# Reshaping a minibinder against a cupin protein

The target, a cupin domain-containing protein from Actinomycetes: MTTITRLYTDEQGHARFEDVDVSFLPENPPPDVMGFSQPLAASSVLFGLGPAGGSHPEQPESRRQLIIGLSGSAEVTATGETRTFGPGDVLLAEDTTGVGHSSRSTVGFVAAVVLLEPPGV

The starting binder, 92 residues long: GRKPKTPEEKERARAYVKALEAVLKKLKAQLDALEAAGKLTAGREAAIKASFMIVEFGLKYAEKYLPEKELERVRRELRELEEELKRVRAAN

Structure prediction before any mutation:
Amino acid sequence: MTTITRLYTDEQGHARFEDVDVSFLPENPPPDVMGFSQPLAASSVLFGLGPAGGSHPEQPESRRQLIIGLSGSAEVTATGETRTFGPGDVLLAEDTTGVGHSSRSTVGFVAAVVLLEPPGV
Amino acid sequence: GRKPKTPEEKERARAYVKALEAVLKKLKAQLDALEAAGKLTAGREAAIKASFMIVEFGLKYAEKYLPEKELERVRRELRELEEELKRVRAAN
């Protein structure tokens, strides 16, 4: 079972963390069968570089996106809760309204960023 | 040698076919909604095509263990949804 972290905007406009389990089909496949998650509709993939000592203030994300840590680390703070994201950690950033989150990186980081389509019908 | 297919292997394949049917049911609902809304983005189309690929992989596994008669419905539904995607694309 794989868990990723979600950021969302609550009813009062504050960003909150939520742990989300990724489901695969089939779950526990035989050795010669791969399992797959439900695909996410995406538009672009890019890489982000956060320099050592860098930060951004509390703000919403401009677009719904998946952020996949590749190297280094960043601390993300949402509504008084801080979580650290490093290599292999996945953040589904859906706090596109409201107060948003802040982040900082002492050592710097590189991440893959997948821009997602809005959740839909 | 034994026969290459055991009852346990066949039953596992049948369970997988049922899971593929569930995937197709969700895809049908998605395509119907997209057709009604008249909106299909490149990203949404690519995700639907990835789901078709997942079903195709599952069918290749299942055909090792099950006769074609047990796979016919999934294959037919997949083809029907592929045709529906073409209609939705053409309407955009």

The site consists mostly of proline-rich loops. The binder's first helix meets target Leu25, Pro26, Pro30 and Val121. Its second helix covers target Val33, Phe36, Pro39 and Ala41, with a salt bridge to target Asp32 and a hydrogen bond to the backbone of target Pro118.

All structures and binding outcomes here are computational estimates, not measurements. Each round alters the template, the best design so far. Residues belong to the binder unless marked as the target's.

## Round 1

Q: What follows from changing arginine 12 and leucine 34 to glutamine in helix 1, with glycine 43 to proline and arginine 44 to alanine in helix 2?

A: A weaker binder is expected, so the template stays. No reliable bound arrangement emerges. Arg12 loses the side chain that met target Pro30, and Arg44 the one reaching target Ala41 and Pro118. Proline may also strain the helix, but no cause is isolated.

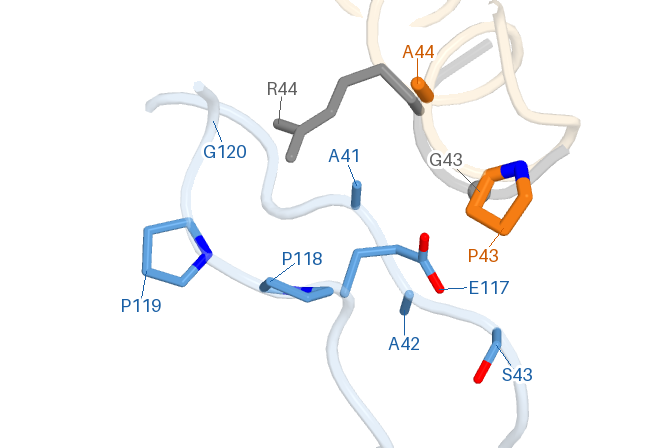
Arginine 44 to alanine and glycine 43 to proline near target Ala41 and Pro118, with old side chains gray, new ones orange and target residues blue. Here and below, any dashes link polar atoms that lie close in one sampled model; the text counts only contacts that most of the models share.

## Round 2

Q: What about valine 23 to phenylalanine in helix 1, with glycine 43 to alanine?

A: This is expected to be a stronger binder and becomes the template. Val23 only grazed target Leu25, whereas Phe23 rests against target Leu25 and Gln38. Ala43 settles against target Ala41 and Glu117. Gln30 gains a hydrogen bond to target Gln38, though Ala19 leaves target Leu25. Either larger side chain may help by filling spare room.

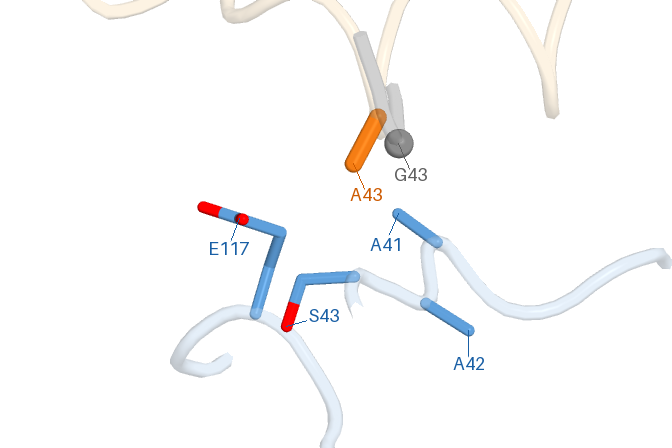
Glycine 43 to alanine beside target Ala41 and Glu117.

## Round 3

Q: How do alanine 43 to aspartate and phenylalanine 57 to alanine, both in helix 2, fare?

A: The pair is expected to give a much weaker binder and is dropped. The design cannot be placed with confidence. Plausibly, Asp43 repels target Glu117, while removing the ring uncovers hydrophobic target Val33 and Phe36.

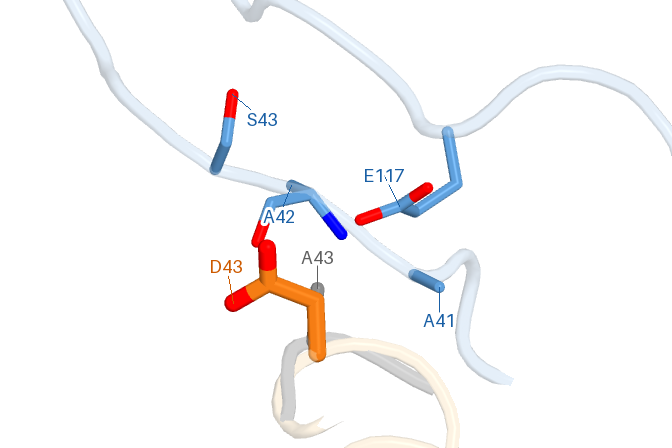
Alanine 43 to aspartate beside target Ala41 and Glu117.

## Round 4

Q: And arginine 44 to lysine with alanine 47 to valine, a helical turn apart?

A: We expect a much weaker binder and keep the template. How it would dock is uncertain. Lysine retains the charge but may miss arginine's hydrogen bond to target Pro118, and branched valine may crowd target Ala41, where alanine fitted.

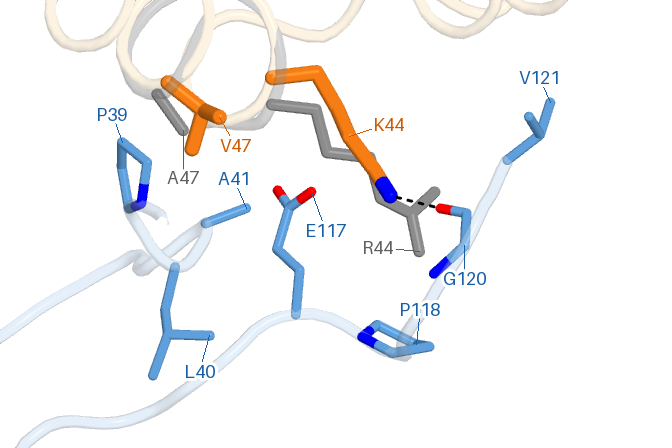
Arginine 44 to lysine and alanine 47 to valine near target Ala41 and Pro118.

## Round 5

Q: What does tyrosine 16 to tryptophan do in helix 1?

A: It is expected to make a weaker binder, so tyrosine stays. Tyr16 lies against target Leu25 and Pro26. Tryptophan trades target Leu25 for target Pro30, which Arg12 loses, suggesting that the larger ring displaces a useful neighbor.

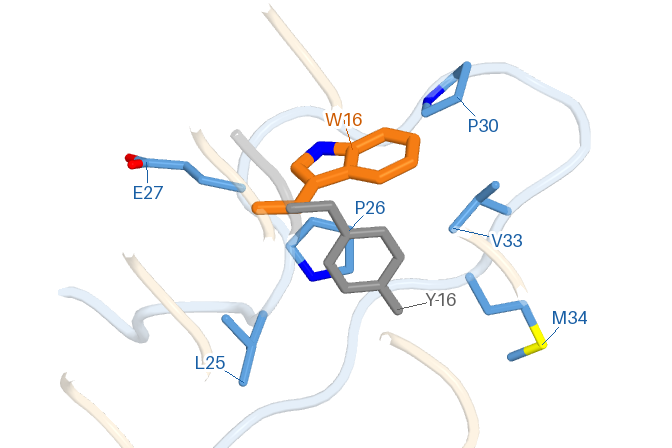
Tyrosine 16 to tryptophan among target Leu25, Pro26 and Pro30.

## Round 6

Q: What comes of phenylalanine 57 to tyrosine?

A: A stronger binder is expected, and the template takes the change. The ring stays on target Phe36 and shifts from target Val33 to Met34, hydrogen bonding to the latter's backbone. The added hydroxyl probably satisfies an exposed polar group in the loop, outweighing Tyr61's lost contact with target Pro30.

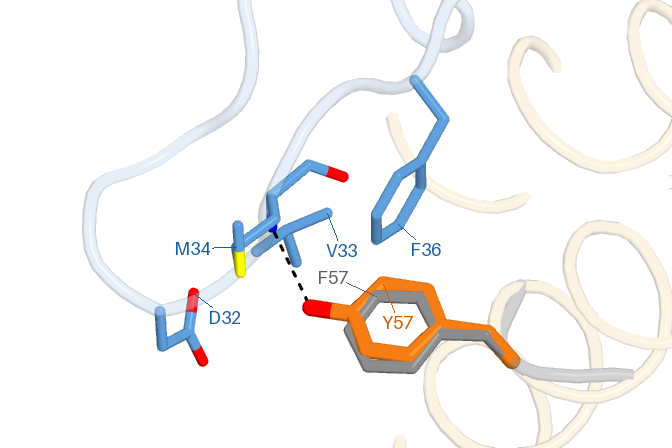
Phenylalanine 57 to tyrosine beside target Met34 and Phe36.

## Round 7

Q: How does helix 1 take leucine 20 to arginine?

A: The result is expected to be a much weaker binder and is set aside. Leu20 sat against target Leu25, and now no dependable complex is predicted. A long, charged side chain probably suits this greasy contact poorly.

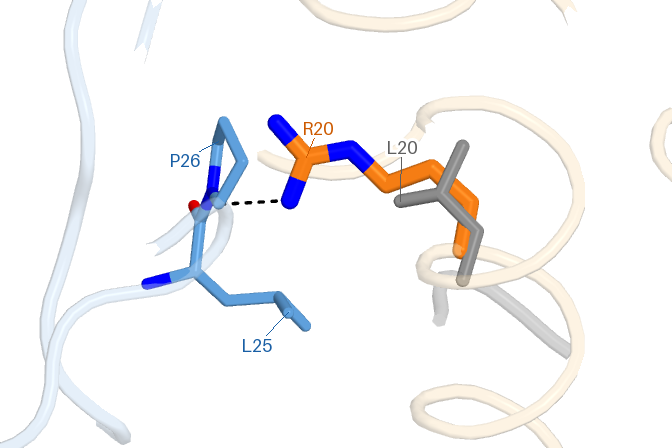
Leucine 20 to arginine near target Leu25 and Pro26.

## Round 8

Q: Suppose we combine phenylalanine 23 to lysine, lysine 26 to glutamate in helix 1, lysine 39 to isoleucine in the following loop, and tyrosine 57 to phenylalanine?

A: We expect a much weaker binder, and the template stands. Lys23 still reaches target Leu25 and hydrogen bonds to target Gln38, but Leu20 and Gln30 lose those respective contacts. Ile39 lets go of target Val121, Phe57 lacks the bond to target Met34, and position 26 remains marginal. Round 6 suggests that the missing hydroxyl explains part of the loss.

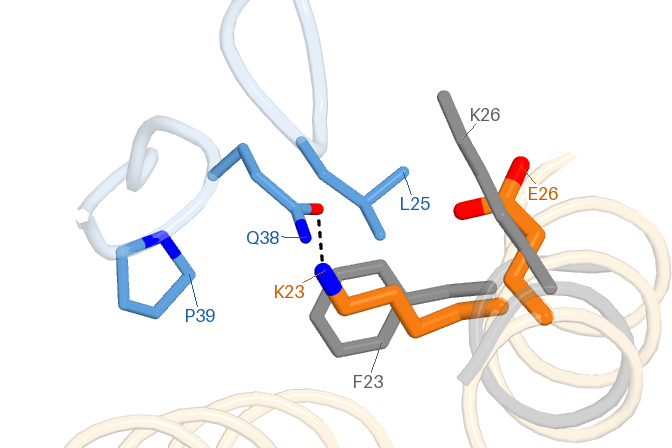
Phenylalanine 23 to lysine and lysine 26 to glutamate near target Leu25 and Gln38.

## Round 9

Q: What of serine 51 to threonine and tyrosine 61 to glutamate in helix 2?

A: A much weaker binder is expected, so neither is kept. Thr51 still meets target Pro39 and Glu61 target Val33, but the new carboxylate sits near target Asp32, making repulsion a likely cause. Arg12, Gln30 and Ala47 also lose contacts.

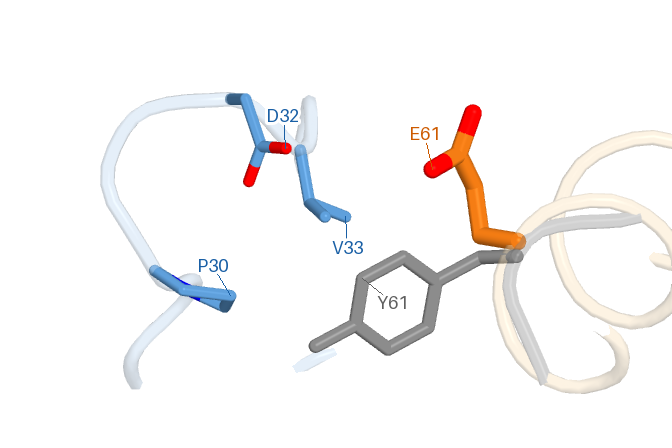
Tyrosine 61 to glutamate beside target Asp32 and Val33.

## Round 10

Q: How about leucine 34 to tyrosine, with asparagine 92 to glutamine at the chain's end?

A: The design is expected to be a stronger binder, and both carry forward. Tyr34 leans on target Val121, which leucine merely brushed. Ala43 adds target Ala42 and Arg44 hydrogen bonds to the backbone of target Gly120, though Gln30 loses its bond. Position 92 makes no lasting contact, so tyrosine is the likelier contributor.

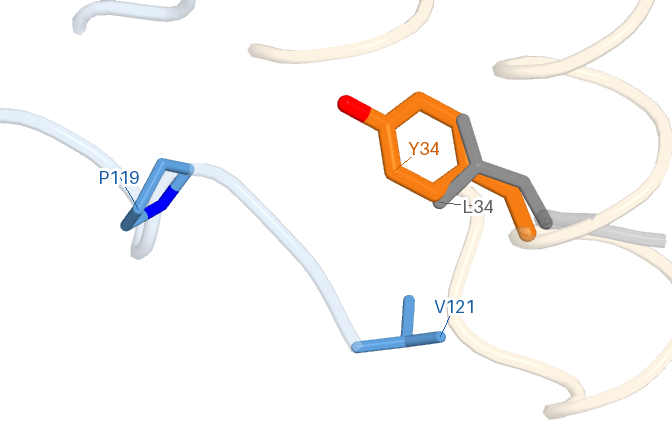
Leucine 34 to tyrosine near target Pro119 and Val121.

## Round 11

Q: What happens with alanine 13 to isoleucine in helix 1, tyrosine 65 to aspartate in helix 2, and arginine 79 and glutamate 84 to lysine in helix 3?

A: Together they give an expected stronger binder, our new template. Ile13 reaches target Pro30, which alanine did not. Glu9 gains target Pro31, while Arg12 adds target Asn28 and a hydrogen bond to the backbone of target Pro29. The other new residues lack steady target contacts, so a snugger fit on this loop is a plausible but unisolated explanation.

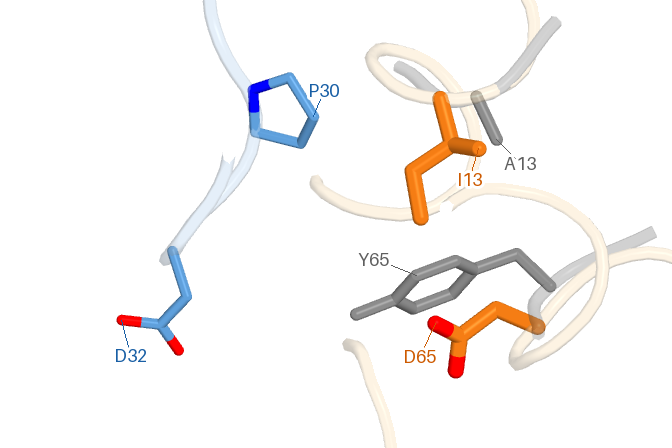
Alanine 13 to isoleucine and tyrosine 65 to aspartate near target Pro30 and Asp32.

## Round 12

Q: Where do arginine 12 to isoleucine and, in helix 2, isoleucine 54 to tyrosine, tyrosine 57 to methionine and tyrosine 61 to isoleucine lead?

A: This is expected to be a much weaker binder and is discarded. Hydrogen bonds to the backbone of target Pro29, Pro31 and Met34 vanish, Tyr54 abandons target Phe36, and the binder shifts. New salt bridges from Arg2 and Lys5 to target Asp32 apparently cannot compensate.

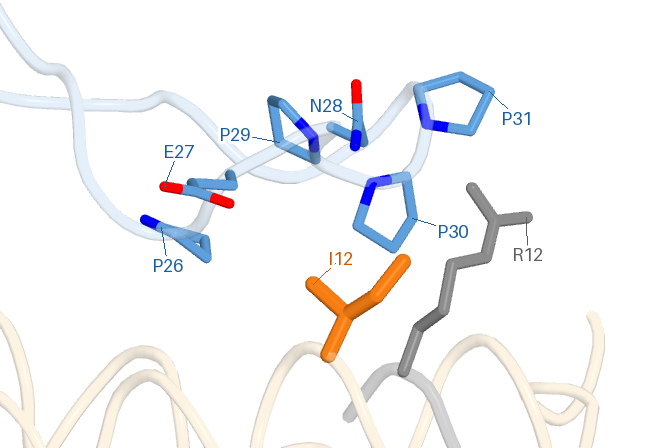
Arginine 12 to isoleucine beside target Asn28, Pro29 and Pro30.

## Round 13

Q: And alanine 37 to methionine in helix 1, with alanine 47 to serine?

A: We expect a weaker binder and retain both alanines. Met37 keeps target Val121 and Ala33 gains it, but Tyr34 and Lys39 lose it, perhaps through crowding. Thr41 loses its hydrogen bond to target Glu117. Ser47 still meets target Pro39 and Ala41, a nonpolar patch that may disfavor its hydroxyl.

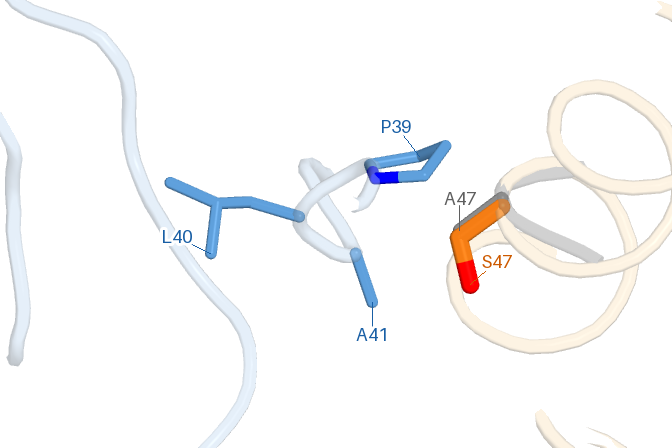
Alanine 47 to serine beside target Pro39 and Ala41.

## Round 14

Q: What is the effect of isoleucine 13 to alanine with alanine 43 to glycine?

A: A much weaker binder is expected, leaving the template unchanged. Position 13 releases target Pro30, and Glu9 and Arg12 lose their gains from round 11. Gly43 only skims target Ala41 and Ala42 and may also loosen its helix.

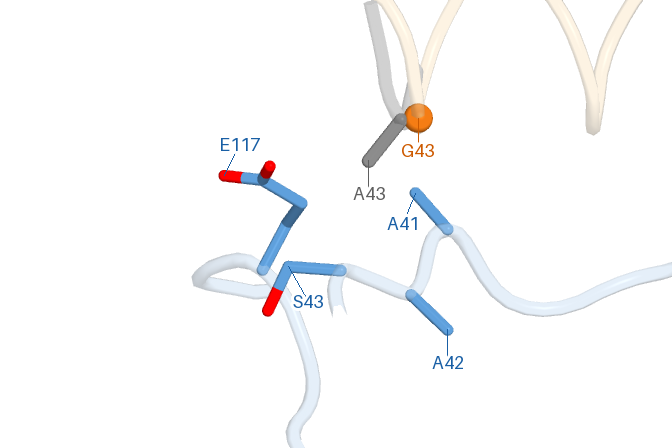
Alanine 43 to glycine near target Ala41, Ala42 and Glu117.

## Round 15

Q: How do arginine 12 to phenylalanine and serine 51 to valine compare with the template?

A: They are expected to make a weaker binder and are dropped. Phe12 touches target Pro26 and Pro30, but its ring cannot hydrogen bond to target Pro29. Glu9 and Ile13 also leave that loop, apparently outweighing new bonds to target Asp32. Val51, like serine, meets target Pro39.

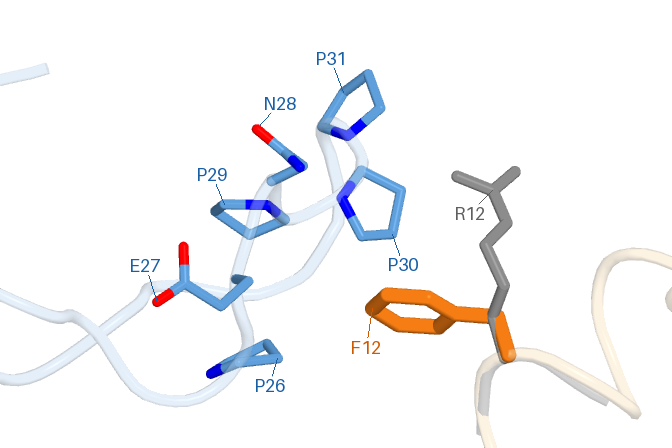
Arginine 12 to phenylalanine near target Pro26, Pro29 and Pro30.

## Round 16

Q: What does alanine 50 to phenylalanine do in helix 2?

A: We expect a much weaker binder, so alanine stays. Both side chains touch target Pro39, yet Glu9 and Arg12 now lose contacts with target Asn28, Pro29 and Pro31. The bulky ring may act as a wedge, though its own contacts do not explain the result.

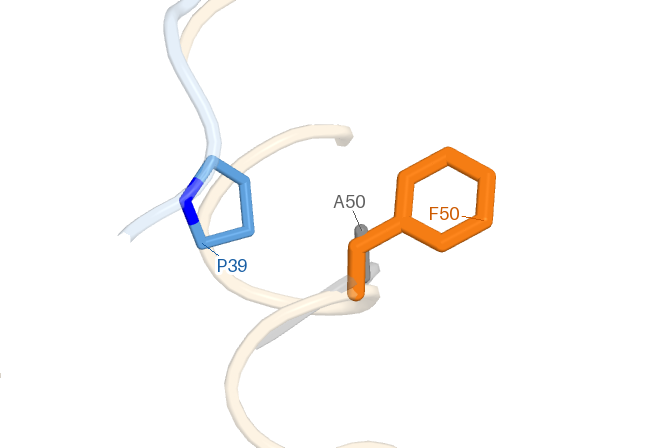
Alanine 50 to phenylalanine beside target Pro39.

## Round 17

Q: What about leucine 20 to alanine, phenylalanine 23 to leucine, tyrosine 34 to alanine and alanine 43 to serine?

A: The combination is expected to be a much weaker binder and is not kept. Its placement is unreliable. Smaller side chains probably reduce coverage of target Leu25, Gln38 and Val121, while serine brings a hydroxyl toward target Ala41. Their shares cannot be separated.

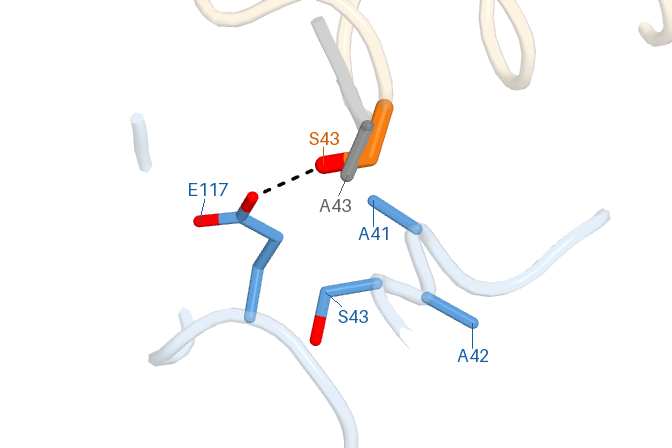
Alanine 43 to serine near target Ala41 and Glu117.

## What this target wants

The best design is the template from round 11, expected to be a much stronger binder than the start: GRKPKTPEEKERIRAYVKALEAFLKKLKAQLDAYEAAGKLTAAREAAIKASFMIVEYGLKYAEKDLPEKELERVRRELKELEEKLKRVRAAQ

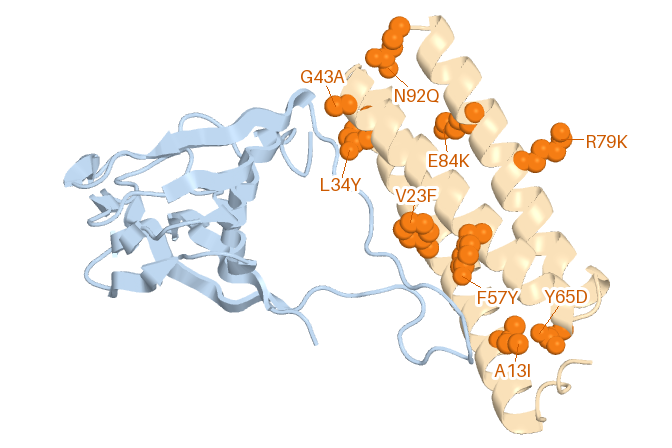
The final complex, with the target pale blue, the binder pale orange and side chains that differ from the start as orange spheres.

The predictions favor nonpolar coverage of the target's loops: Ile13 on target Pro30; Tyr16, Leu20 and Phe23 around target Leu25; Ile54 on target Phe36 and Pro39; and Tyr34 on target Val121.

They also favor side chains that both pack and hydrogen bond to loop backbone: Arg12 to target Pro29, Arg44 to target Pro118 and Gly120, Tyr57 to target Met34, and Tyr61 to target Pro31. Of these, only Tyr57 is tested alone.

Where helix 2 runs close to target Pro39 and Ala41, they favor alanine at positions 43, 47 and 50. They disfavor phenylalanine at 50, tryptophan at 16 and arginine at 20. Combined changes also argue against acidic side chains near target Asp32 or Glu117, and against trading backbone hydrogen bonds for hydrophobic contact alone.